Mutating an antibody Fv against a Herbiconiux PadR regulator

The target was a PadR family transcriptional regulator from Herbiconiux.

Target sequence: MEPLQRVTPPTVDVLALLLESAGPAFGLDIMKRSGRPSGTVYPILERLERQGWITSEWEEHTDTQLRRRRLYTFTPEGAAAARALLAAHPRP

Starting Fv, numbered sequentially along each chain: VH: EVQLQQSGAELVKPGASVKLSCTASGFTGNLPHIHWVKQRPEQGLEWIGRINLNSGITKYDPKFQGKATITADTSSNAAYLQLSSLTSEDTAVYFCARGIIYLEYWGQGTLVTVSS VL: DIVLTQSPASLAVSLGQRATISCRASESLILDDLNVLHWYQQKPGQPPKLLIYRASDLASGIPTRFSGSGSRTDFTLTINPVEADDVATYYCQQLVSSSLAFGGGTKLEIK

Structure prediction before any mutation:
């Protein structure tokens, strides 16, 4: 797992929302709850996954093929790092 | 420099199995997803499947179920493609590619030739 | 499964002119408000190279004469102006769901 080089408010918001989730979180829900555009949130999620903070998989297919979503979860190292980072950068 | 290095060309007999490798170098983080892609001579690209190296979860195109097995070794930053019960239809170049939603890094490809 | 249909299968264009390549999906390619449709260039003997991701975003190091447009099910790759170096086969790719698919390819030639 790689540490973040820069901690921005959007990144803190994404990490906080991921920690607040009881288990895997949908990228669309993080976008809606953060109030930030997809062009901001998804690059953050992609970077976090590349750096080993989180991992993602596709929601298992059910009856609707038009509503496909990605589930994001922390790695153990990522969760610990996110908790430490949020202690240093509290949200309002 | 980000690179995906693939194992060398294979000449194999029908009915045999082969195991191809793809090793990542120059990455500063984990290798989250590795995909395998088949291309027969003068033909298009066919997705075989992927492995998520963080979770170990694999996904295959149904066409390759039972033909292909994708594994990984995170300690060596390597992914593997095993092809079983080879036939002439398996003669192709096999690429590995790294990406999550889009495939931004590609290996050089490994030629597998199935010949009697 | 999502089918990607590329047209035309081959295309001959004069140097300096515009090339237009179409990719049509059997289902919407929207994932979380993003169009998950990508374009690749492949020259003979080489691996594919990412050109455009998320329908319209230019990959690093790709000239601005390449552009992508479209939404949901109908997507277009435009090369303007066409140069000799653009002789290649072009593929669209989706990963809106768990299974990845490529289009059948469009071979670009200089006439």
């Amino acid at each position: 797992m790689e540490p973040l080089q820069r901690v921005t408010p959007p990144t803190v918001d994404v990490l906080a929302l991921l920690l607040e989730s009881a288990g895997p979180a949908f990228g669309l829900d993080i976008m809606k709850r953060s109030g930030r555009p997809s062009g901001t949130v998804y690059p953050i999620l992609e970077r976090l996954e590349r750096q080993g903070w989180i991992t993602s998989e596709w929601e298992e297919h059910t009856d609707t093929q038009l509503r496909r979503r990605r589930l994001y979860t922390f790695t153990p190292e990522g969760a610990a790092a996110a908790r430490a980072l949020l202690a240093a950068h509290p949200r309002p | 420099e980000v690179q995906l290095q693939q194992s060398g060309a294979e000449l194999v007999k029908p009915g045999a199995s082969v195991k191809l490798s793809c090793t990542a170098s120059g990455f500063t983080g984990n290798l989250p997803h590795i995909h395998w892609v088949k291309q027969r001579p003068e033909q298009g690209l066919e997705w075989i499947g992927r492995i998520n190296l963080n979770s170990g979860i694999t996904k295959y195109d149904p066409k390759f179920q039972g033909k292909a097995t994708i594994t990984a070794d995170t300690s060596s930053n390597a992914a593997y493609l095993q092809l079983s019960s080879l036939t002439s239809e398996d003669t192709a170049v096999y690429f590995c590619a790294r990406g999550i939603i889009y495939l931004e890094y590609w290996g050089q490809g490994t030629l597998v030739t199935v010949s009697s | 499964d999502i089918v990607l249909t590329q047209s035309p299968a081959s295309l001959a264009v004069s140097l300096g002119q515009r090339a237009t390549i179409s990719c049509r999906a059997s289902e919407s390619l929207i994932l979380d408000d993003l169009n998950v449709l990508h374009w690749y260039q492949q020259k003979p003997g080489q691996p594919p190279k990412l050109l455009i991701y998320r329908a319209s975003d230019l990959a690093s190091g790709i000239p601005t004469r390449f552009s992508g447009s479209g939404s949901r099910t109908d997507f277009t790759l435009t090369i303007n102006p066409v140069e000799a170096d653009d002789v290649a086969t072009y593929y669209c790719q989706q990963l809106v769901s768990s299974s990845l698919a490529f289009g059948g390819g469009t071979k670009l030639e200089i006439k």

All structures and effects described here are computational predictions, with no experiment to confirm them.

The first mutant took heavy-chain Ile101 to Gln and light-chain Glu27 to Trp, and the predicted effect was negative. Ile101 had rested against target Arg70, while Glu27 had formed a salt bridge with target Arg68. Tryptophan cannot supply that charge, which may have mattered, but the mutant could not be placed reliably.

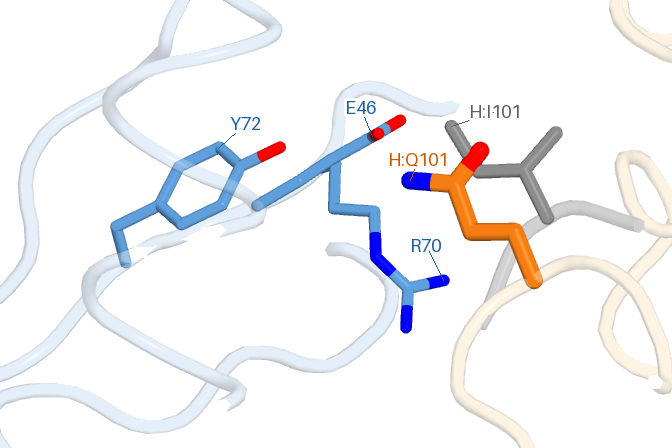
Heavy-chain Ile101 to Gln near target Glu46, Arg70 and Tyr72, with the old side chain gray, the new one orange and target residues blue. Throughout, dashed lines are the polar contacts of just the one model drawn; the discussion ignores those that don't recur across predictions.

Heavy-chain Arg50 to Met and Asn54 to Val, with light-chain Ser97 to His, had a negative predicted effect. Arg50 had paired with target Glu57 and leaned on Trp58; the other two had touched target Thr55 and Arg68, respectively. Methionine gives up the ion pair, though an uncertain pose left the cause open.

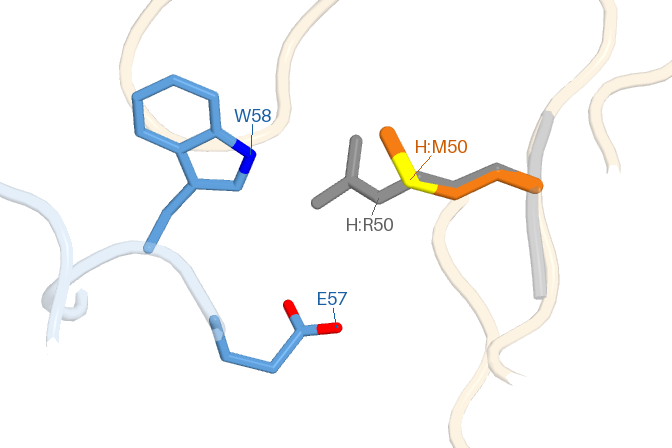
Heavy-chain Arg50 to Met, overlaid on the incumbent's pose, with target Glu57 and Trp58.

For heavy-chain Ile100 to Tyr with light-chain Ser98 to Asp, the predicted effect was negative. The original residues had lain against target Glu49 and Trp58, respectively. Added bulk or charge may have fitted poorly there, but no dependable complex emerged.

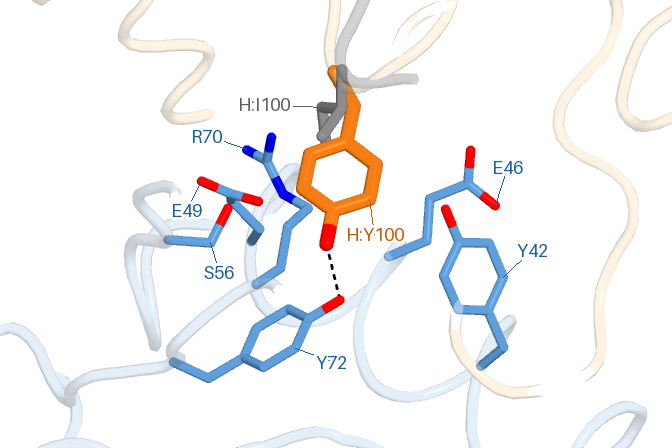
Heavy-chain Ile100 to Tyr among target residues including Glu46, Glu49 and Arg70.

Heavy-chain Asn30 to Thr and Pro32 to Asn gave a positive predicted effect and became the incumbent. Both CDR-H1 positions were peripheral: Thr30 made no lasting contact, and Asn32 only grazed target Glu49 and Arg50. Elsewhere, heavy-chain Tyr102 gained a hydrogen bond to target Glu46, while light-chain Asp32 lost its hydrogen bond to target Tyr42 and its contact with Leu28. Removing proline may have let the loop resettle; the direct contacts explained little.

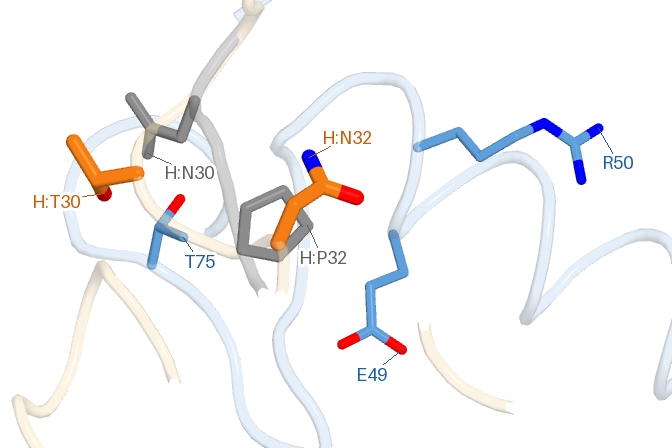
Heavy-chain Asn30 to Thr and Pro32 to Asn, with the old binder overlaid on the new pose, near target Glu49, Arg50 and Thr75.

Combining heavy-chain Ile100 to Leu with light-chain Leu31 to Phe and Ser97 to Arg was strongly negative in prediction. Ile100 had contacted target Glu49, Leu31 had skimmed target Trp58, Arg68 and Arg70, and Ser97 had sat against Arg68. An arginine there could repel the target's own, although the new pose was too doubtful to tell.

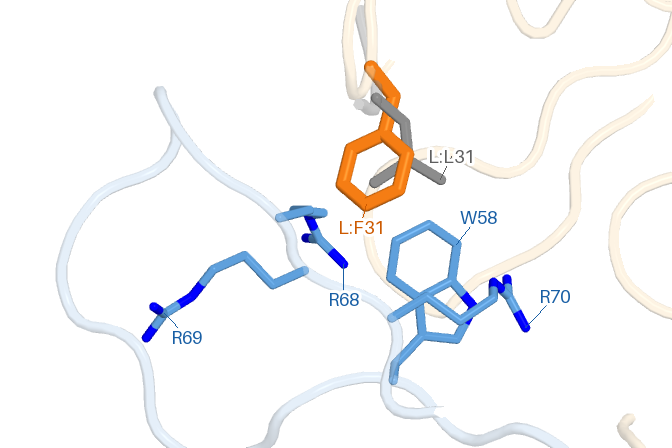
Light-chain Leu31 to Phe near target Trp58, Arg68, Arg69 and Arg70.

Heavy-chain Leu31 to Glu with light-chain Ser98 to Arg produced a large negative predicted effect. Leu31 had no persistent target contact, whereas Ser98 had lain against target Trp58. No clear binding mode remained, but both charged replacements for Ser98 had now appeared in losing mutants, perhaps because the site suits something small and neutral.

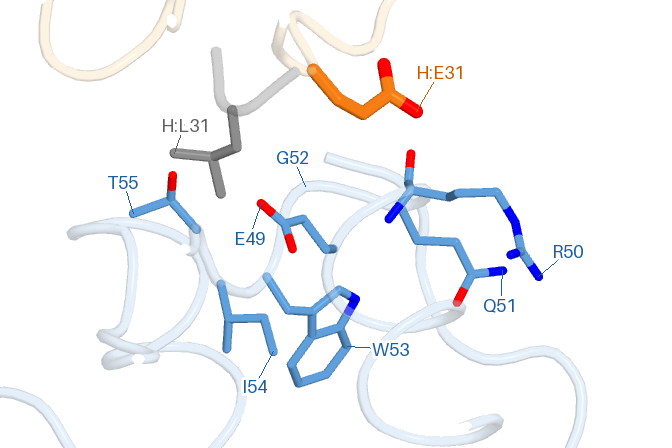
Heavy-chain Leu31 to Glu, overlaid on the incumbent's pose, beside target residues Glu49 through Thr55.

With heavy-chain Glu104 to Arg and light-chain Val96 to Tyr, the predicted effect was sharply negative. Glu104 had been just within reach of target Arg50, so reversing its charge plausibly introduced repulsion. Val96 had made a backbone hydrogen bond to target Trp58, which a bulky ring might disturb. The mutant's placement was unresolved.

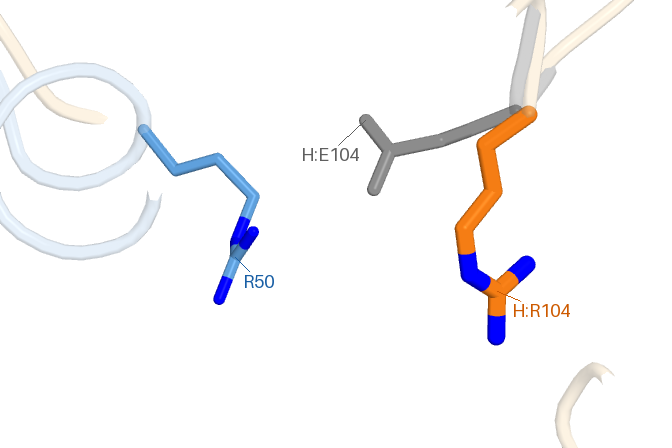
Heavy-chain Glu104 to Arg, overlaid on the incumbent's pose, with target Arg50.

Heavy-chain Leu31 to Phe and Ile57 to Val, plus light-chain Leu34 to Ala, carried a strongly negative predicted effect. Leu31 had not engaged the target consistently, but Ile57 had covered target Glu57 and Leu34 had met target Tyr42. Shortening both probably sacrificed packing, though no trustworthy pose showed it.

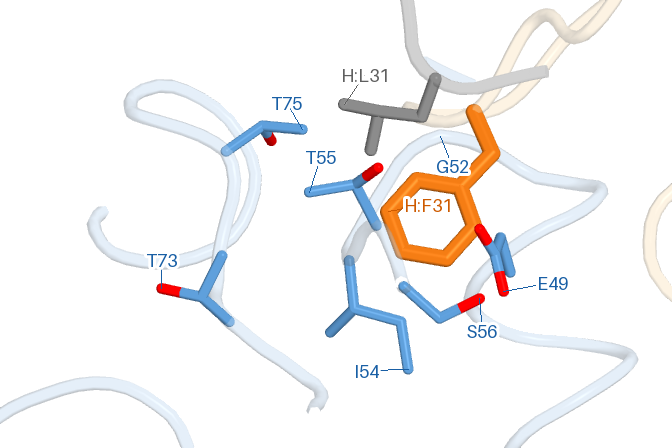
Heavy-chain Leu31 to Phe, overlaid on the incumbent's pose, near target residues including Gly52, Ile54 and Thr55.

Next came heavy-chain Leu31 to Lys and His33 to Gln with light-chain Asp32 to Leu, whose predicted effect was markedly negative. His33 had brushed target Glu49 and Ser56 through Trp58, and Asp32 had rested on target Tyr42. Leucine cannot hydrogen-bond to the tyrosine hydroxyl, but with the complex poorly defined, no mutation could be singled out.

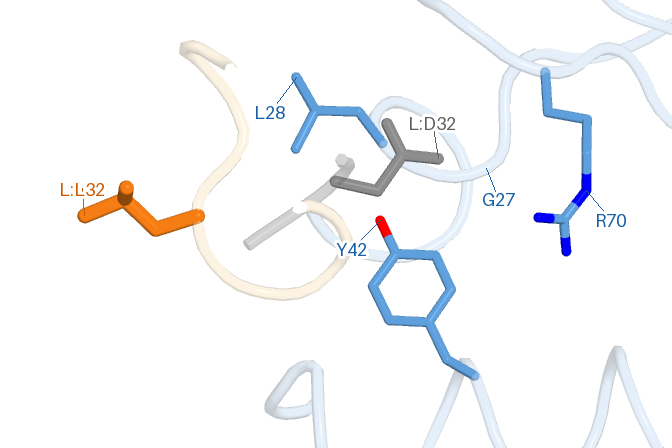
Light-chain Asp32 to Leu, overlaid on the incumbent's pose, with target Gly27, Leu28, Tyr42 and Arg70.

Light-chain Val96 to Tyr and Ser97 to Thr had a large negative predicted effect. These CDR-L3 neighbours had met target Trp58 and Arg68, respectively. Both mutants containing Tyr96 lacked a convincing pose, suggesting limited room, although it was never tested alone.

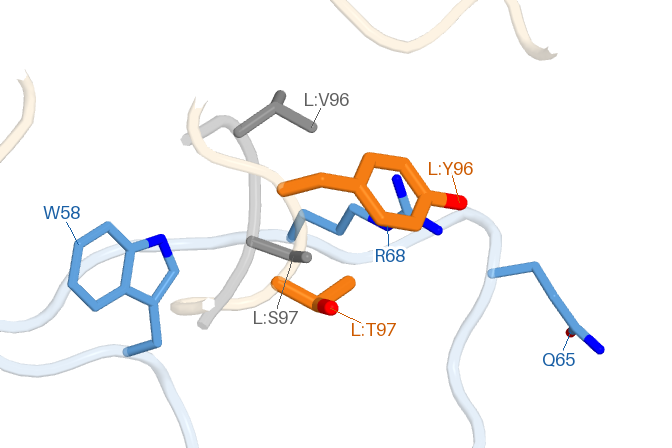
Light-chain Val96 to Tyr and Ser97 to Thr, overlaid on the incumbent's pose, with target Trp58, Gln65 and Arg68.

The predicted effect of heavy-chain Ile100 to Thr with light-chain Asp32 to Glu was positive, and this mutant replaced the incumbent. Thr100 kept the contact with target Glu49. Where Asp32 had only rested on target Tyr42, Glu32 hydrogen-bonded to it and to the target backbone at Gly27, Leu28 and Arg68. Light-chain Leu31 also settled against target Arg68 and Arg69, while contacts around Trp58 reshuffled. Glutamate's extra reach was a plausible explanation, but Thr100 may have contributed.

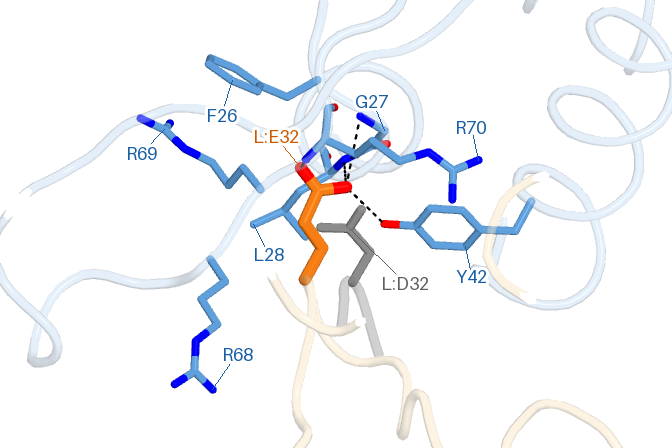
Light-chain Asp32 to Glu among target residues including Gly27, Leu28, Tyr42 and Arg68.

Heavy-chain Ile101 to Phe with light-chain Ser97 to Asn was strongly negative in predicted effect. Phe101 touched target Trp58 as well as Arg70, and Asn97 traded a backbone hydrogen bond to Trp58 for a bond to the target's Arg68 backbone. Meanwhile light-chain Glu27 and Ser28 lost their bonds to Arg68, and heavy-chain Arg50 left Trp58. Those losses may have outweighed the gains, which included a hydrogen bond from heavy-chain His33 to target Glu49.

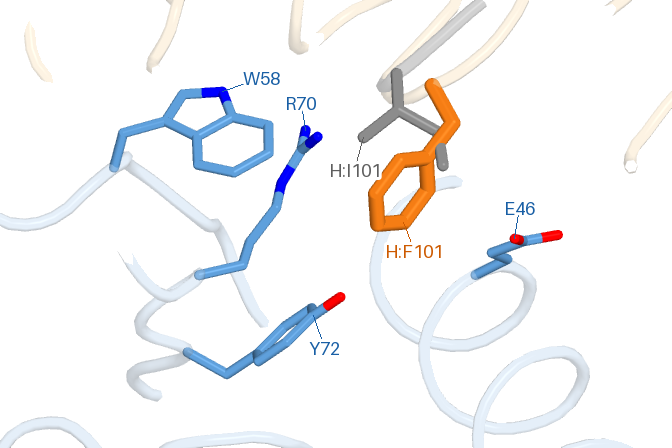
Heavy-chain Ile101 to Phe with target Glu46, Trp58, Arg70 and Tyr72.

Pairing heavy-chain Ile57 to Leu with light-chain Ser97 to Asn gave a steeply negative predicted effect. Ile57 had lain against target Glu57, and Ser97's backbone had bonded to target Trp58. Leucine's different branching might fit less well, but the docking was too uncertain to judge.

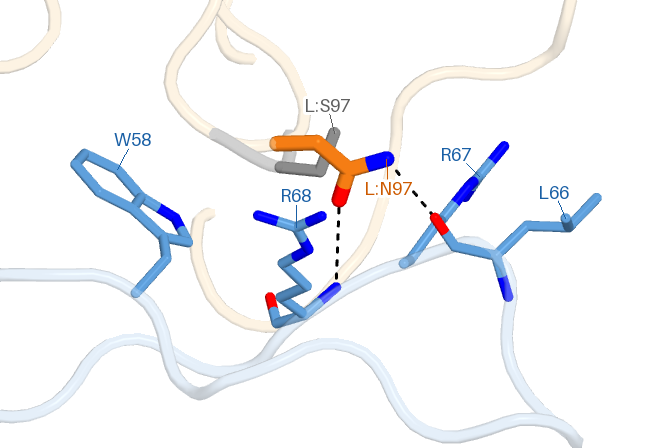
Light-chain Ser97 to Asn near target Trp58, Leu66, Arg67 and Arg68.

For heavy-chain Asn32 to Pro, Ile57 to Val and Thr100 to Ile, the predicted effect was large and negative. In the incumbent, Asn32 had come to hydrogen-bond with the target backbone at Glu49 and Ile54, which proline's side chain cannot do. The two reversions removed polar groups beside Glu49, while valine shortened the residue facing target Glu57. Any could have contributed, since no firm pose resulted.

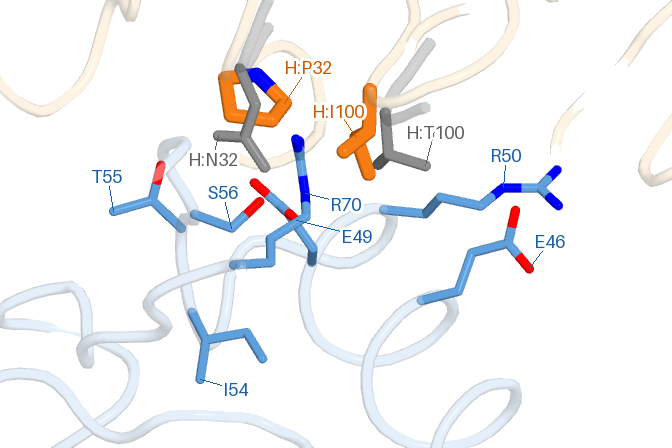
Heavy-chain Thr100 to Ile and Asn32 to Pro near target residues including Glu49, Arg50 and Ile54.

Heavy-chain Ile101 to Phe with light-chain Val36 to Arg and Ser97 to Asn had a positive predicted effect and became the incumbent. Val36 had made no sustained contact, but Arg36 formed a salt bridge with target Glu46. Phe101 lay against target Glu46 and Arg70, and Asn97 only grazed target Trp58. The gain came despite heavy-chain Arg50 losing target Glu57 and Trp58, and heavy-chain Tyr102 losing Glu46. Because the same Phe101 and Asn97 had fared badly without it, Arg36 made the difference in this background, probably through its new ion pair.

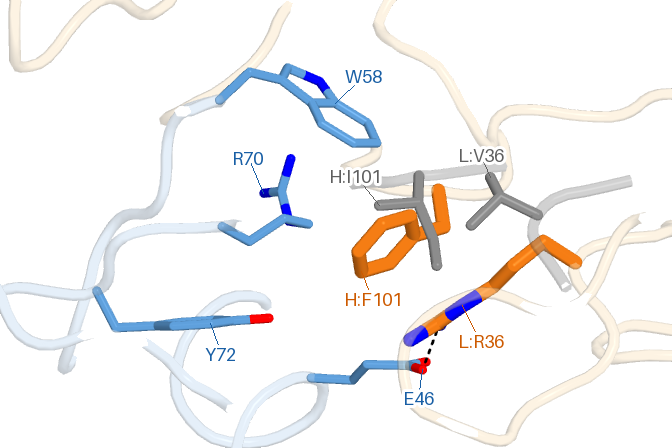
Heavy-chain Ile101 to Phe and light-chain Val36 to Arg with target Glu46, Trp58, Arg70 and Tyr72.

That mutant was the best overall, predicted to be far better than the start and with a confidently modelled interface. It carried heavy-chain Thr30, Asn32, Thr100 and Phe101 and light-chain Glu32, Arg36 and Asn97.

Final sequence: VH: EVQLQQSGAELVKPGASVKLSCTASGFTGTLNHIHWVKQRPEQGLEWIGRINLNSGITKYDPKFQGKATITADTSSNAAYLQLSSLTSEDTAVYFCARGTFYLEYWGQGTLVTVSS VL: DIVLTQSPASLAVSLGQRATISCRASESLILEDLNRLHWYQQKPGQPPKLLIYRASDLASGIPTRFSGSGSRTDFTLTINPVEADDVATYYCQQLVNSSLAFGGGTKLEIK

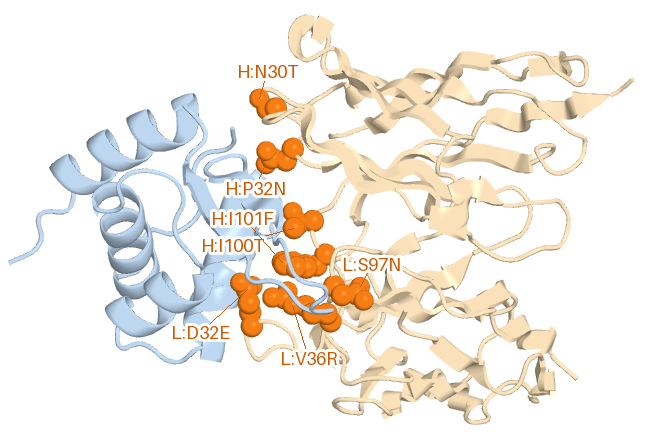
The final complex, with the target pale blue, the binder pale orange and side chains that differ from the start as orange spheres.

The predictions favored complementary charge and hydrogen bonding along the target's Tyr42 to Arg50 helix. Target Glu46 wanted positive partners, supplied by light-chain Arg36 and Arg54, and target Arg50 paired with heavy-chain Glu104. Target Glu49 suited polar residues at heavy-chain 32, 33 and 100. A long acidic side chain at light-chain 32 reached target Tyr42, Arg70 and Tyr72.

Around these, the favored design kept hydrophobic packing: light-chain Leu34 on target Tyr42, light-chain Leu31 and Leu95 on target Trp58, and heavy-chain Ile57 on target Glu57, with heavy-chain Asn52 bonding to target Thr55 and Glu57. The predictions argued against bulk at light-chain 96, charge at light-chain 98, arginine at heavy-chain 104, trimming those packing residues and restoring heavy-chain Pro32, though each warning came from mutants with several changes.